# Questions about a nanobody against methionine–tRNA ligase

The starting design is a nanobody that rests mainly on its CDR3 loop against methionine–tRNA ligase, or possibly one domain of that enzyme. Every structure and every change in binding here is a computed prediction, with nothing measured.

Target: MNNLQKNLTVSDFFKANINCGTIKKIEDFPEARNPSYKIWVDFGKELGIKQTAAQLTRVYSKNDLLGKQILAVTNFSSKRIAGFKSEFLTLGLDSDEGVVILQPERKVENGTRVY

Starting nanobody: QVQLQESGGGLVQAGGSLRLSCAASGSDLDLSKMGWYRQAPGKEREFVATIMIGGSTNYADSVKGRFTISRDNAKNTVYLQMNSLKPEDTAVYYCAVRDLWTLADFKNGGYWGQGTQVTVSS

The two are predicted to dock like this:
Amino acid sequence: MNNLQKNLTVSDFFKANINCGTIKKIEDFPEARNPSYKIWVDFGKELGIKQTAAQLTRVYSKNDLLGKQILAVTNFSSKRIAGFKSEFLTLGLDSDEGVVILQPERKVENGTRVY
Amino acid sequence: QVQLQESGGGLVQAGGSLRLSCAASGSDLDLSKMGWYRQAPGKEREFVATIMIGGSTNYADSVKGRFTISRDNAKNTVYLQMNSLKPEDTAVYYCAVRDLWTLADFKNGGYWGQGTQVTVSS
């Protein structure tokens, strides 16, 4: 049984900017240790297009992902992964088949903030 | 690159205790999940326990109540406290970790240690 975090506040929750964006461009990432994609995501006018790397190759082809909306944390400092600048953290879940992404149940405007 | 160093294995009598440690080293690590697997002679590698960066834990049924996983985020180190050891706990214990930013599949895309032998005599 897991130990549950019990002291989360509303303020803590909102420290993370979690936003919806649409995948506009995808490339293979052969420099990564494990099979990965480089993705560019449109987070709307204010946040713009941001890039990241993620191991989504086990569940998804590039055609599966192109045009999909995702949810991501957008307010981390960027991190370099195998020389590639990652500007957001894609939200995902483990599954028996690999990592699956989180999406809004229906299409929303890019940049919409999760609450 | 992530390097993993397990320690703390050894020979112990049934009913005894051991504490395994695994330190992860490398630049710019954000280890979202750390865990332990084990492999007995002639058997497939099996899940023992995992711990998320936020503290959530998961255990194999065969070890619940006897083993406790914990982590020290400042040291990038995961521990496995093994109490009430039984001969069937005899195995090589492997540390595994996942970096948050790669969104890696833990079993297939994570980093693995070399293993440490635990032998429980009857």
């Amino acid at each position: 049984m897991n130990n549950l975090q019990k002291n989360l506040t509303v303020s803590d929750f909102f420290k993370a900017n979690i936003n919806c964006g649409t995948i506009k461009k995808i490339e293979d990432f052969p420099e990564a240790r494990n099979p990965s994609y480089k993705i560019w995501v449109d987070f709307g006018k204010e946040l713009g297009i941001k890039q990241t790397a993620a191991q989504l190759t086990r569940v998804y082809s590039k055609n599966d992902l192109l045009g999909k909306q995702i949810l991501a944390v957008t307010n981390f400092s960027s991190k370099r992964i195998a020389g590639f600048k990652s500007e957001f953290l894609t939200l995902g879940l483990d599954s028996d088949e690999g990592v699956v992404i989180l999406q809004p149940e229906r299409k929303v405007e890019n940049g919409t903030r999760v609450y | 690159q992530v390097q993993l160093q397990e320690s703390g294995g050894g020979l112990v009598q049934a009913g005894g205790s051991l504490r395994l440690s695994c330190a992860a080293s490398g630049s710019d690590l954000d280890l979202s999940k750390m865990g332990w697997y084990r492999q007995a002679p002639g058997k497939e590698r099996e899940f023992v326990a995992t711990i998320m960066i936020g503290g959530s834990t998961n255990y194999a049924d065969s070890v619940k109540g006897r083993f406790t996983i914990s982590r020290d985020n400042a040291k990038n180190t995961v521990y496995l406290q093994m109490n009430s050891l039984k001969p069937e706990d005899t195995a090589v214990y492997y540390c595994a970790v996942r970096d948050l930013w790669t969104l890696a599949d833990f079993k297939n895309g994570g980093y693995w240690g070399q293993g440490t032998q635990v032998t429980v005599s009857s």

Numbering runs sequentially along each chain, without an antibody scheme. The nanobody's W101 lies against target F76, K79, I81, S86, F88 and L89, and its L103 against target A54, L56, T90 and V99. Between them, T102 pairs backbones with target Q55. Salt bridges join nanobody D30 and D99 to target K79, K33 and R98 to target D94, and D105 to target R58.

Each mutant carries swaps in the nanobody and faces the incumbent, the best design so far.

## Mutant 1

Which way does binding move with N to I at position 58, W to S at position 101 and Y to L at position 111?

Result: Sharply downward, the prediction says. No reliable pose emerges. Serine probably cannot replace tryptophan's broad hydrophobic contact, though Y111's packing on target R33 is also at stake.

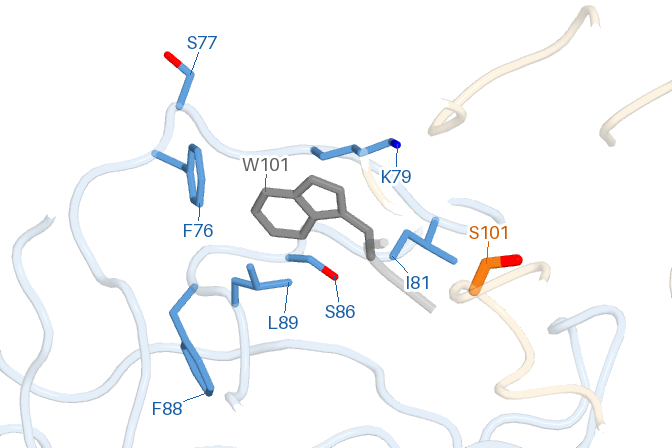
W to S at position 101, overlaid on the earlier pose near target F76, I81 and F88, with the old side chain gray, the new orange and the target blue. Only one of the repeated predictions is pictured each time, with dashes for its possible hydrogen bonds; the text follows the consensus of the predictions, so the two can differ.

## Mutant 2

Could I to W at position 53, G to D at position 54 and K to P at position 107 weaken the interaction?

Result: Unlikely; predicted binding stays similar. Positions 53 and 107 make no lasting contact, and 54 only grazes target Q5. Nanobody K33 loses its bridge to target D94 without evident cost.

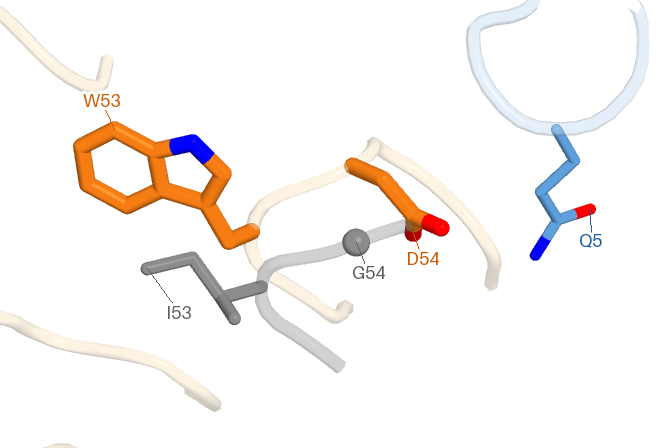
G to D at position 54 and I to W at position 53, with target Q5.

## Mutant 3

Does the nanobody attach better after D to G at position 30 and W to F at position 101?

Result: No, far less well in the model. Its placement becomes uncertain. Glycine gives up the charge that pairs with target K79, and phenylalanine offers less surface than tryptophan; either could be responsible.

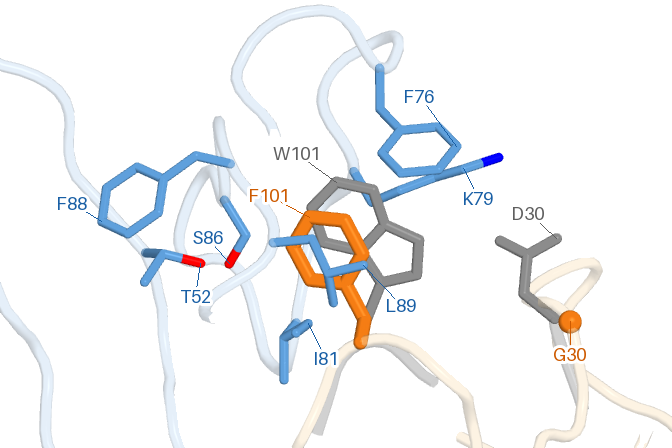
W to F at position 101 and D to G at position 30, with target F76, K79 and F88.

## Mutant 4

Is binding better or worse after D to E at position 99 and L to F at position 100?

Result: Much worse, by prediction. No convincing pose remains. Both swaps preserve chemical character but add size, suggesting little spare room around target K79 or L89, their original partners.

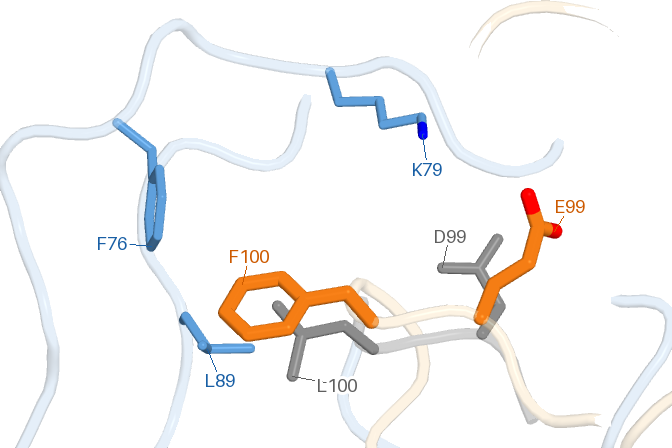
L to F at position 100 and D to E at position 99, with target K79 and L89.

## Mutant 5

In which direction do G to K at position 54 and D to Y at position 105 take binding?

Result: Predicted binding deteriorates. The pose is unresolved. Position 54 has little contact to lose, so the likelier cause is that tyrosine cannot form aspartate's salt bridge with target R58.

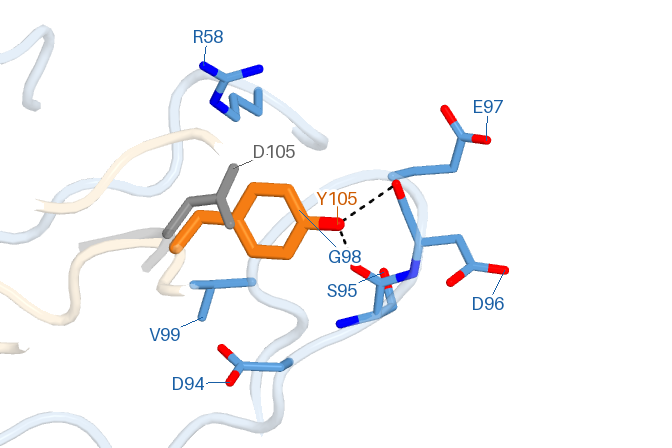
D to Y at position 105, near target R58 and V99.

## Mutant 6

Might T to M at position 57, W to E at position 101 and Y to W at position 111 weaken binding?

Result: Yes, severely, in the computation. No dependable pose appears. Glutamate brings charge to a largely hydrophobic patch, a plausible cause, though changes beside target N2 and R33 may contribute.

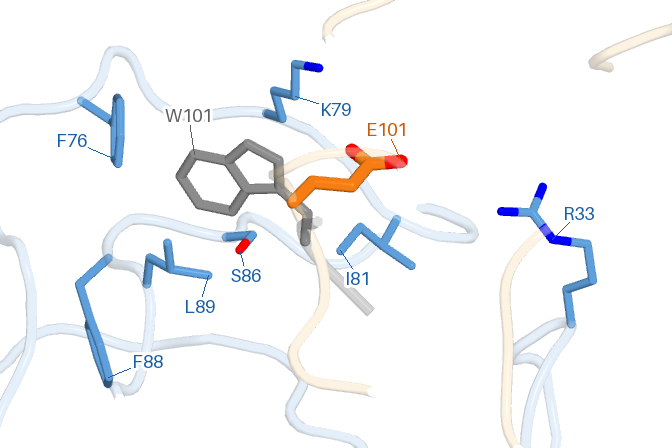
W to E at position 101, with target F76, I81 and F88.

## Mutant 7

Is attachment better with L to I at position 29 and L to F at position 103?

Result: No, it is predicted to be far poorer. The model cannot settle on a pose. L29 only brushes target K79, whereas L103 nestles among target A54, L56, T90 and V99, where a ring may not fit.

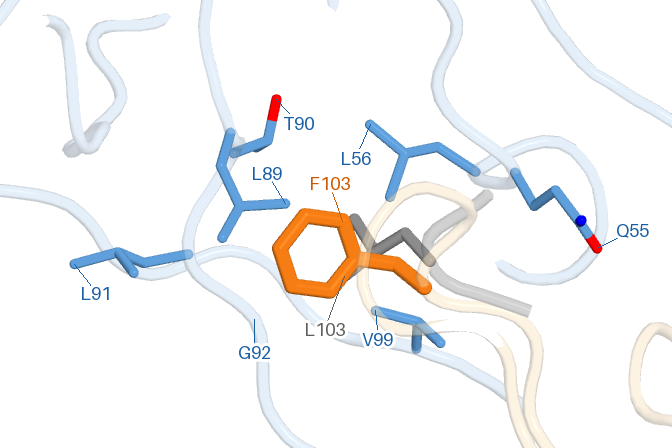
L to F at position 103, with target L56, T90 and V99.

## Mutant 8

Better or worse: T to M at position 102 with G to A at position 110?

Result: Better, the model predicts. Methionine keeps the backbone hydrogen bond to target Q55 and adds packing on Q55 and I81, which suits its long, flexible side chain. Alanine just reaches target N34. Credit cannot be divided, and both swaps enter the new incumbent.

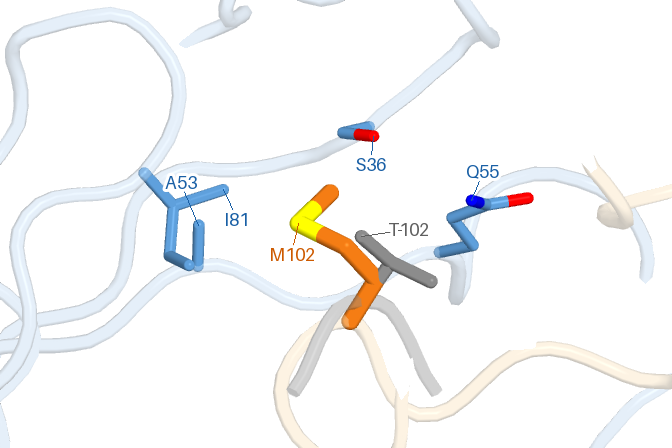
T to M at position 102, with target Q55 and I81.

## Mutant 9

Where does binding go with M to T at position 102 and A to L at position 104?

Result: Downward, as modelled. Threonine still touches target Q55 but loses the backbone bond and the contact with I81. Leucine adds packing on target N34, yet nanobody G109 loses its bond there, perhaps because the extra bulk shifts the loop.

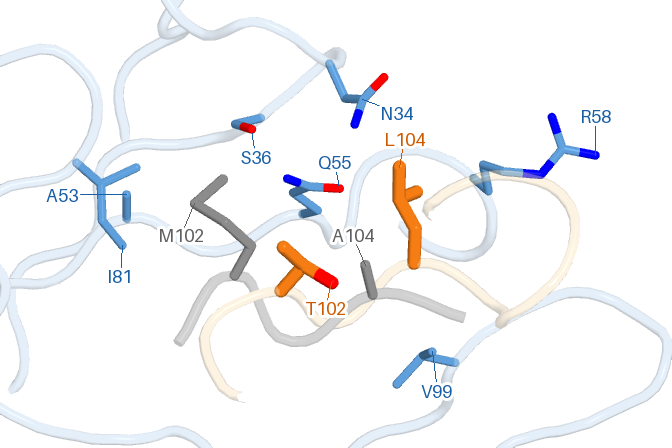
A to L at position 104 and M to T at position 102, with target N34, Q55 and I81.

## Mutant 10

Could G to N at position 109 and A to L at position 110 loosen the interaction?

Result: Yes, weaker binding is predicted. Leucine packs on target N34, but position 109 loses its backbone bonds to target N34 and Q55. Glycine may permit a backbone shape needed here.

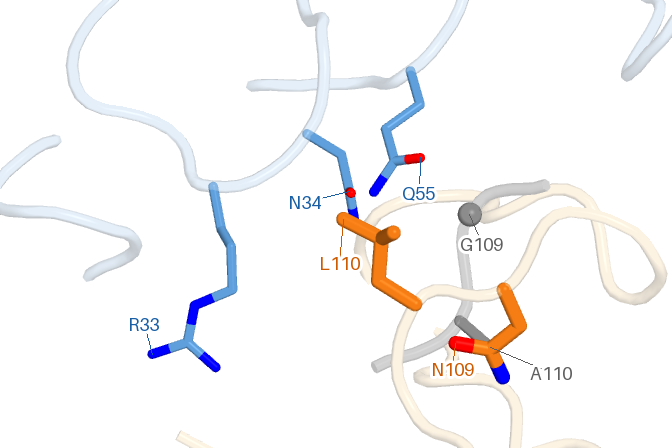
G to N at position 109 and A to L at position 110, with target N34 and Q55.

## Mutant 11

Do M to G at position 102 and N to G at position 108 improve attachment?

Result: No, predicted attachment falls steeply. Backbone bonding to target Q55 survives, but the old side chains' packing on Q55, I81 and R58 disappears. Nanobody L103 also leaves target A54, L56 and V99, suggesting that two glycines slacken the loop.

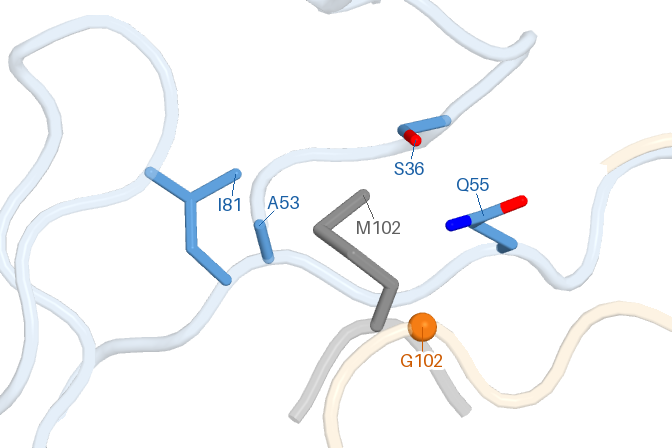
M to G at position 102, with target Q55 and I81.

## Mutant 12

Would binding be better or worse with S to T at position 56 and W to Q at position 101?

Result: Worse, according to the model. Of tryptophan's target partners, glutamine keeps only I81, and nanobody M102 lets go of target Q55. Position 56 makes no stable contact, so the missing ring is the probable cause.

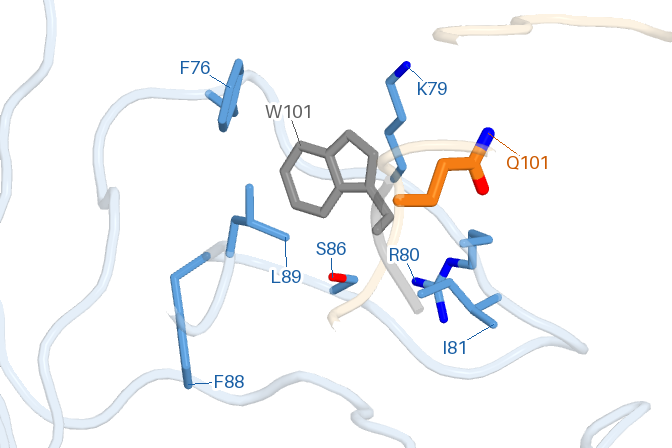
W to Q at position 101, with target F76, I81 and F88.

## Mutant 13

Which way do M to D at position 102 and K to P at position 107 shift binding?

Result: Upward; predicted binding improves. Aspartate keeps the bond and packing with target Q55 but loses I81, while nanobody D105 gains packing on target R58. Proline has no steady partner and might stiffen the loop, but the contacts hardly explain the gain. The incumbent takes both swaps.

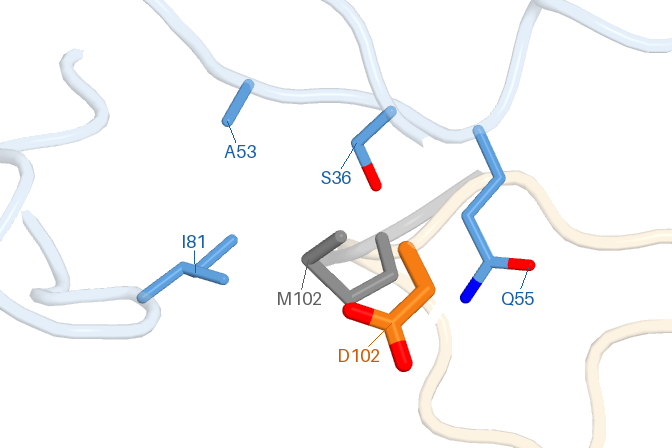
M to D at position 102, with target Q55 and I81.

## Mutant 14

Could S to Y at position 56, T to G at position 57 and D to P at position 102 weaken binding?

Result: Probably not; the prediction is about level. The CDR2 swaps lie off the interface. Proline, lacking an amide hydrogen, loses the bond to target Q55 but packs on I81. Nanobody L103 now pairs with Q55's backbone, possibly compensating.

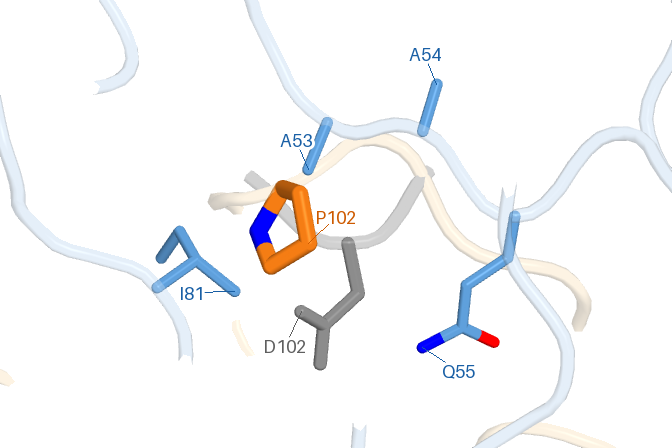
D to P at position 102, with target Q55 and I81.

## Mutant 15

Does the nanobody hold better after S to H at position 56 and N to D at position 108?

Result: No, about as before in the model. Histidine finds no partner, while aspartate turns packing on target R58 into a salt bridge. Gains may be offset as nanobody Q1 and V2 leave target R33.

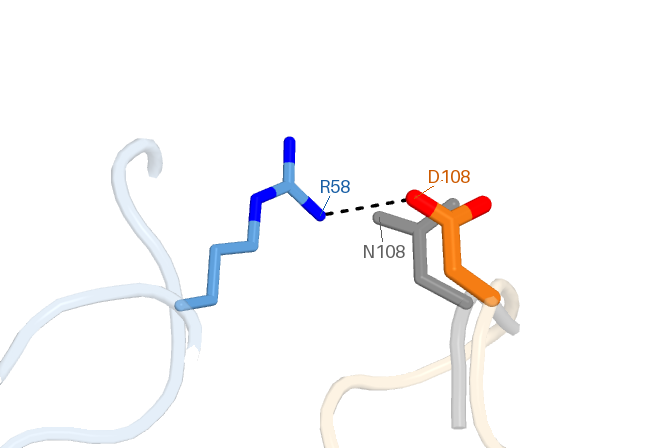
N to D at position 108, with target R58.

## Mutant 16

Is binding better or worse with D to E at position 28, A to G at position 104 and Y to L at position 111?

Result: Far worse, as computed. Each position loses packing, on target K79, Q55 and R33 respectively, and nanobody G109 loses its bond to Q55. These losses may add up.

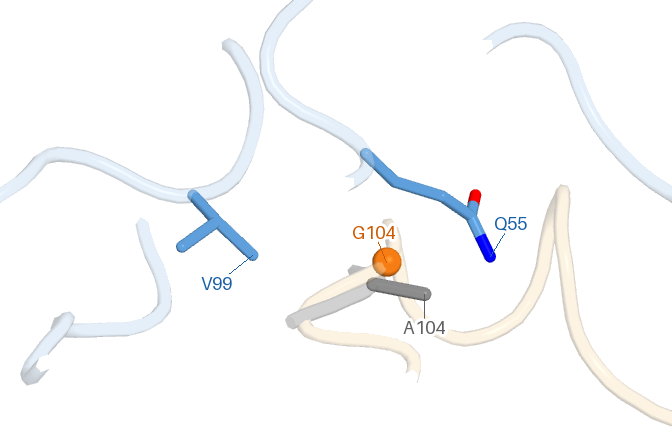
A to G at position 104, with target Q55 and V99.

## Mutant 17

How does binding move with G to D at position 54 and D to T at position 102?

Result: No clear change is predicted. Threonine preserves aspartate's bond and packing with target Q55, so negative charge at 102 seems dispensable. Position 54 merely skims target Q5.

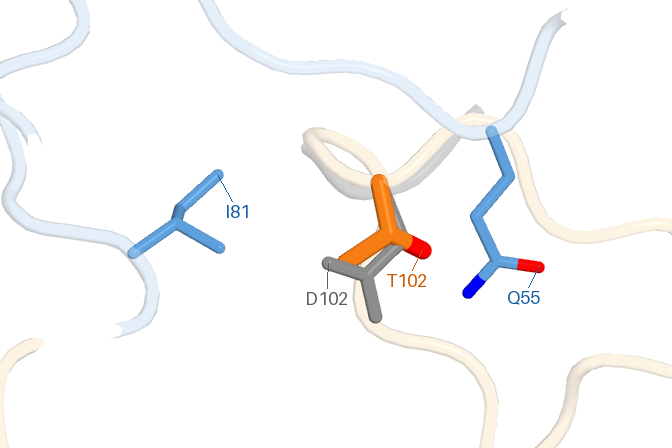
D to T at position 102, with target Q55 and I81.

## Mutant 18

Might G to M at position 55 and D to A at position 102 weaken the interaction?

Result: Yes, the model expects so. Alanine keeps both contacts with target Q55, and methionine grazes target L4, so neither directly explains the decline. Elsewhere, nanobody G109 loses its bond to Q55, and Q1 and V2 leave target R33.

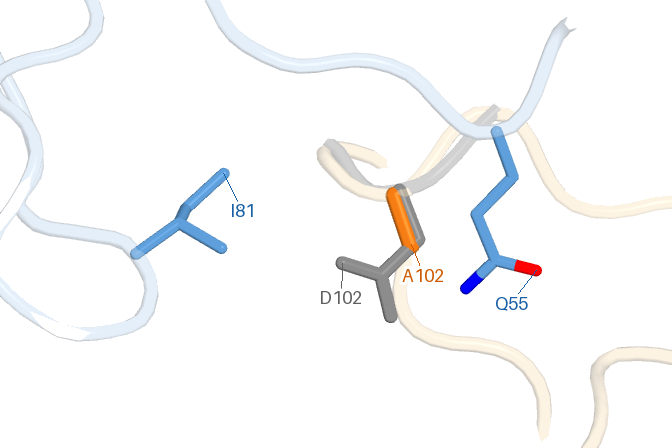
D to A at position 102, with target Q55 and I81.

## Mutant 19

Is attachment better after G to W at position 54, R to G at position 98 and D to M at position 102?

Result: Yes, predicted attachment improves. Methionine packs on target F29, A53, Q55 and I81 and keeps the backbone bond. Glycine surrenders the bridge to target D94, but nanobody K33 regains its own; tryptophan makes no lasting contact. Broader packing plausibly helps, though no swap is isolated. All three are kept.

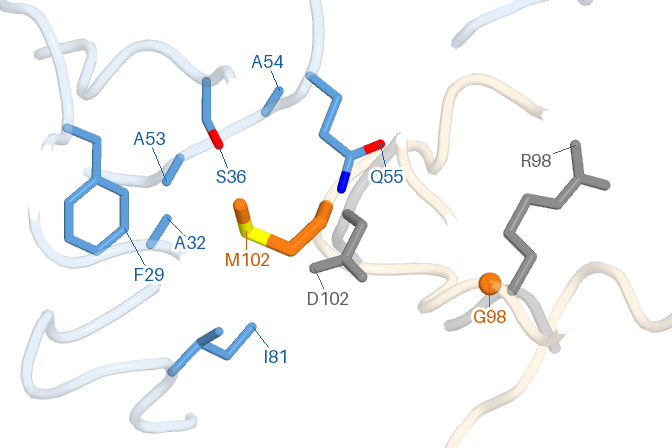
D to M at position 102 and R to G at position 98, with target F29, A53, Q55 and I81.

## What this target wants

Mutant 19 is the overall best, with a confidently modelled interface and far better predicted binding than the start. It differs from the start by W54, G98, M102, P107 and A110.

Final nanobody: QVQLQESGGGLVQAGGSLRLSCAASGSDLDLSKMGWYRQAPGKEREFVATIMIWGSTNYADSVKGRFTISRDNAKNTVYLQMNSLKPEDTAVYYCAVGDLWMLADFPNGAYWGQGTQVTVSS

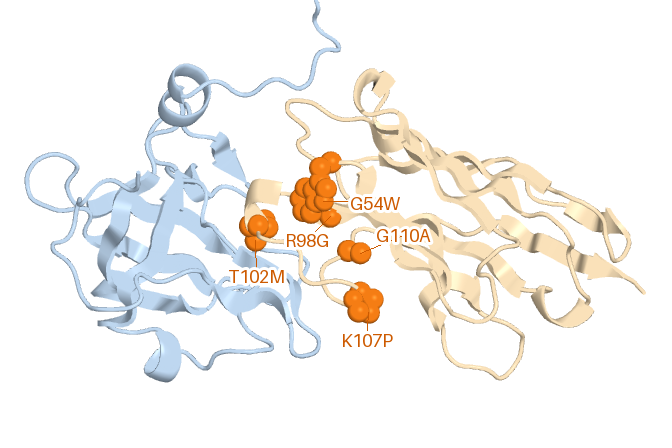
The final complex, with the target pale blue, the nanobody pale orange and side chains changed from the start as orange spheres.

The predictions favor a hydrophobic CDR3 core: tryptophan at 101 against target F76, F88 and L89, with leucines at 100 and 103. Position 102 accepts varied side chains, with methionine reaching the most partners, and the better designs keep its backbone bond to target Q55.

Around that core, they favor nanobody D30 facing target K79, D105 facing target R58, a small A104, G109 bonding to target N34 and Q55, and Y111 on target R33. CDR2 contributes little contact, and extra salt bridges alone promise no gain.

Since swaps always come in groups, the cautions are inferences: avoid replacing W101, putting rings at 100 or 103, removing the charge at 105, or placing glycine at 102, 104 or 108.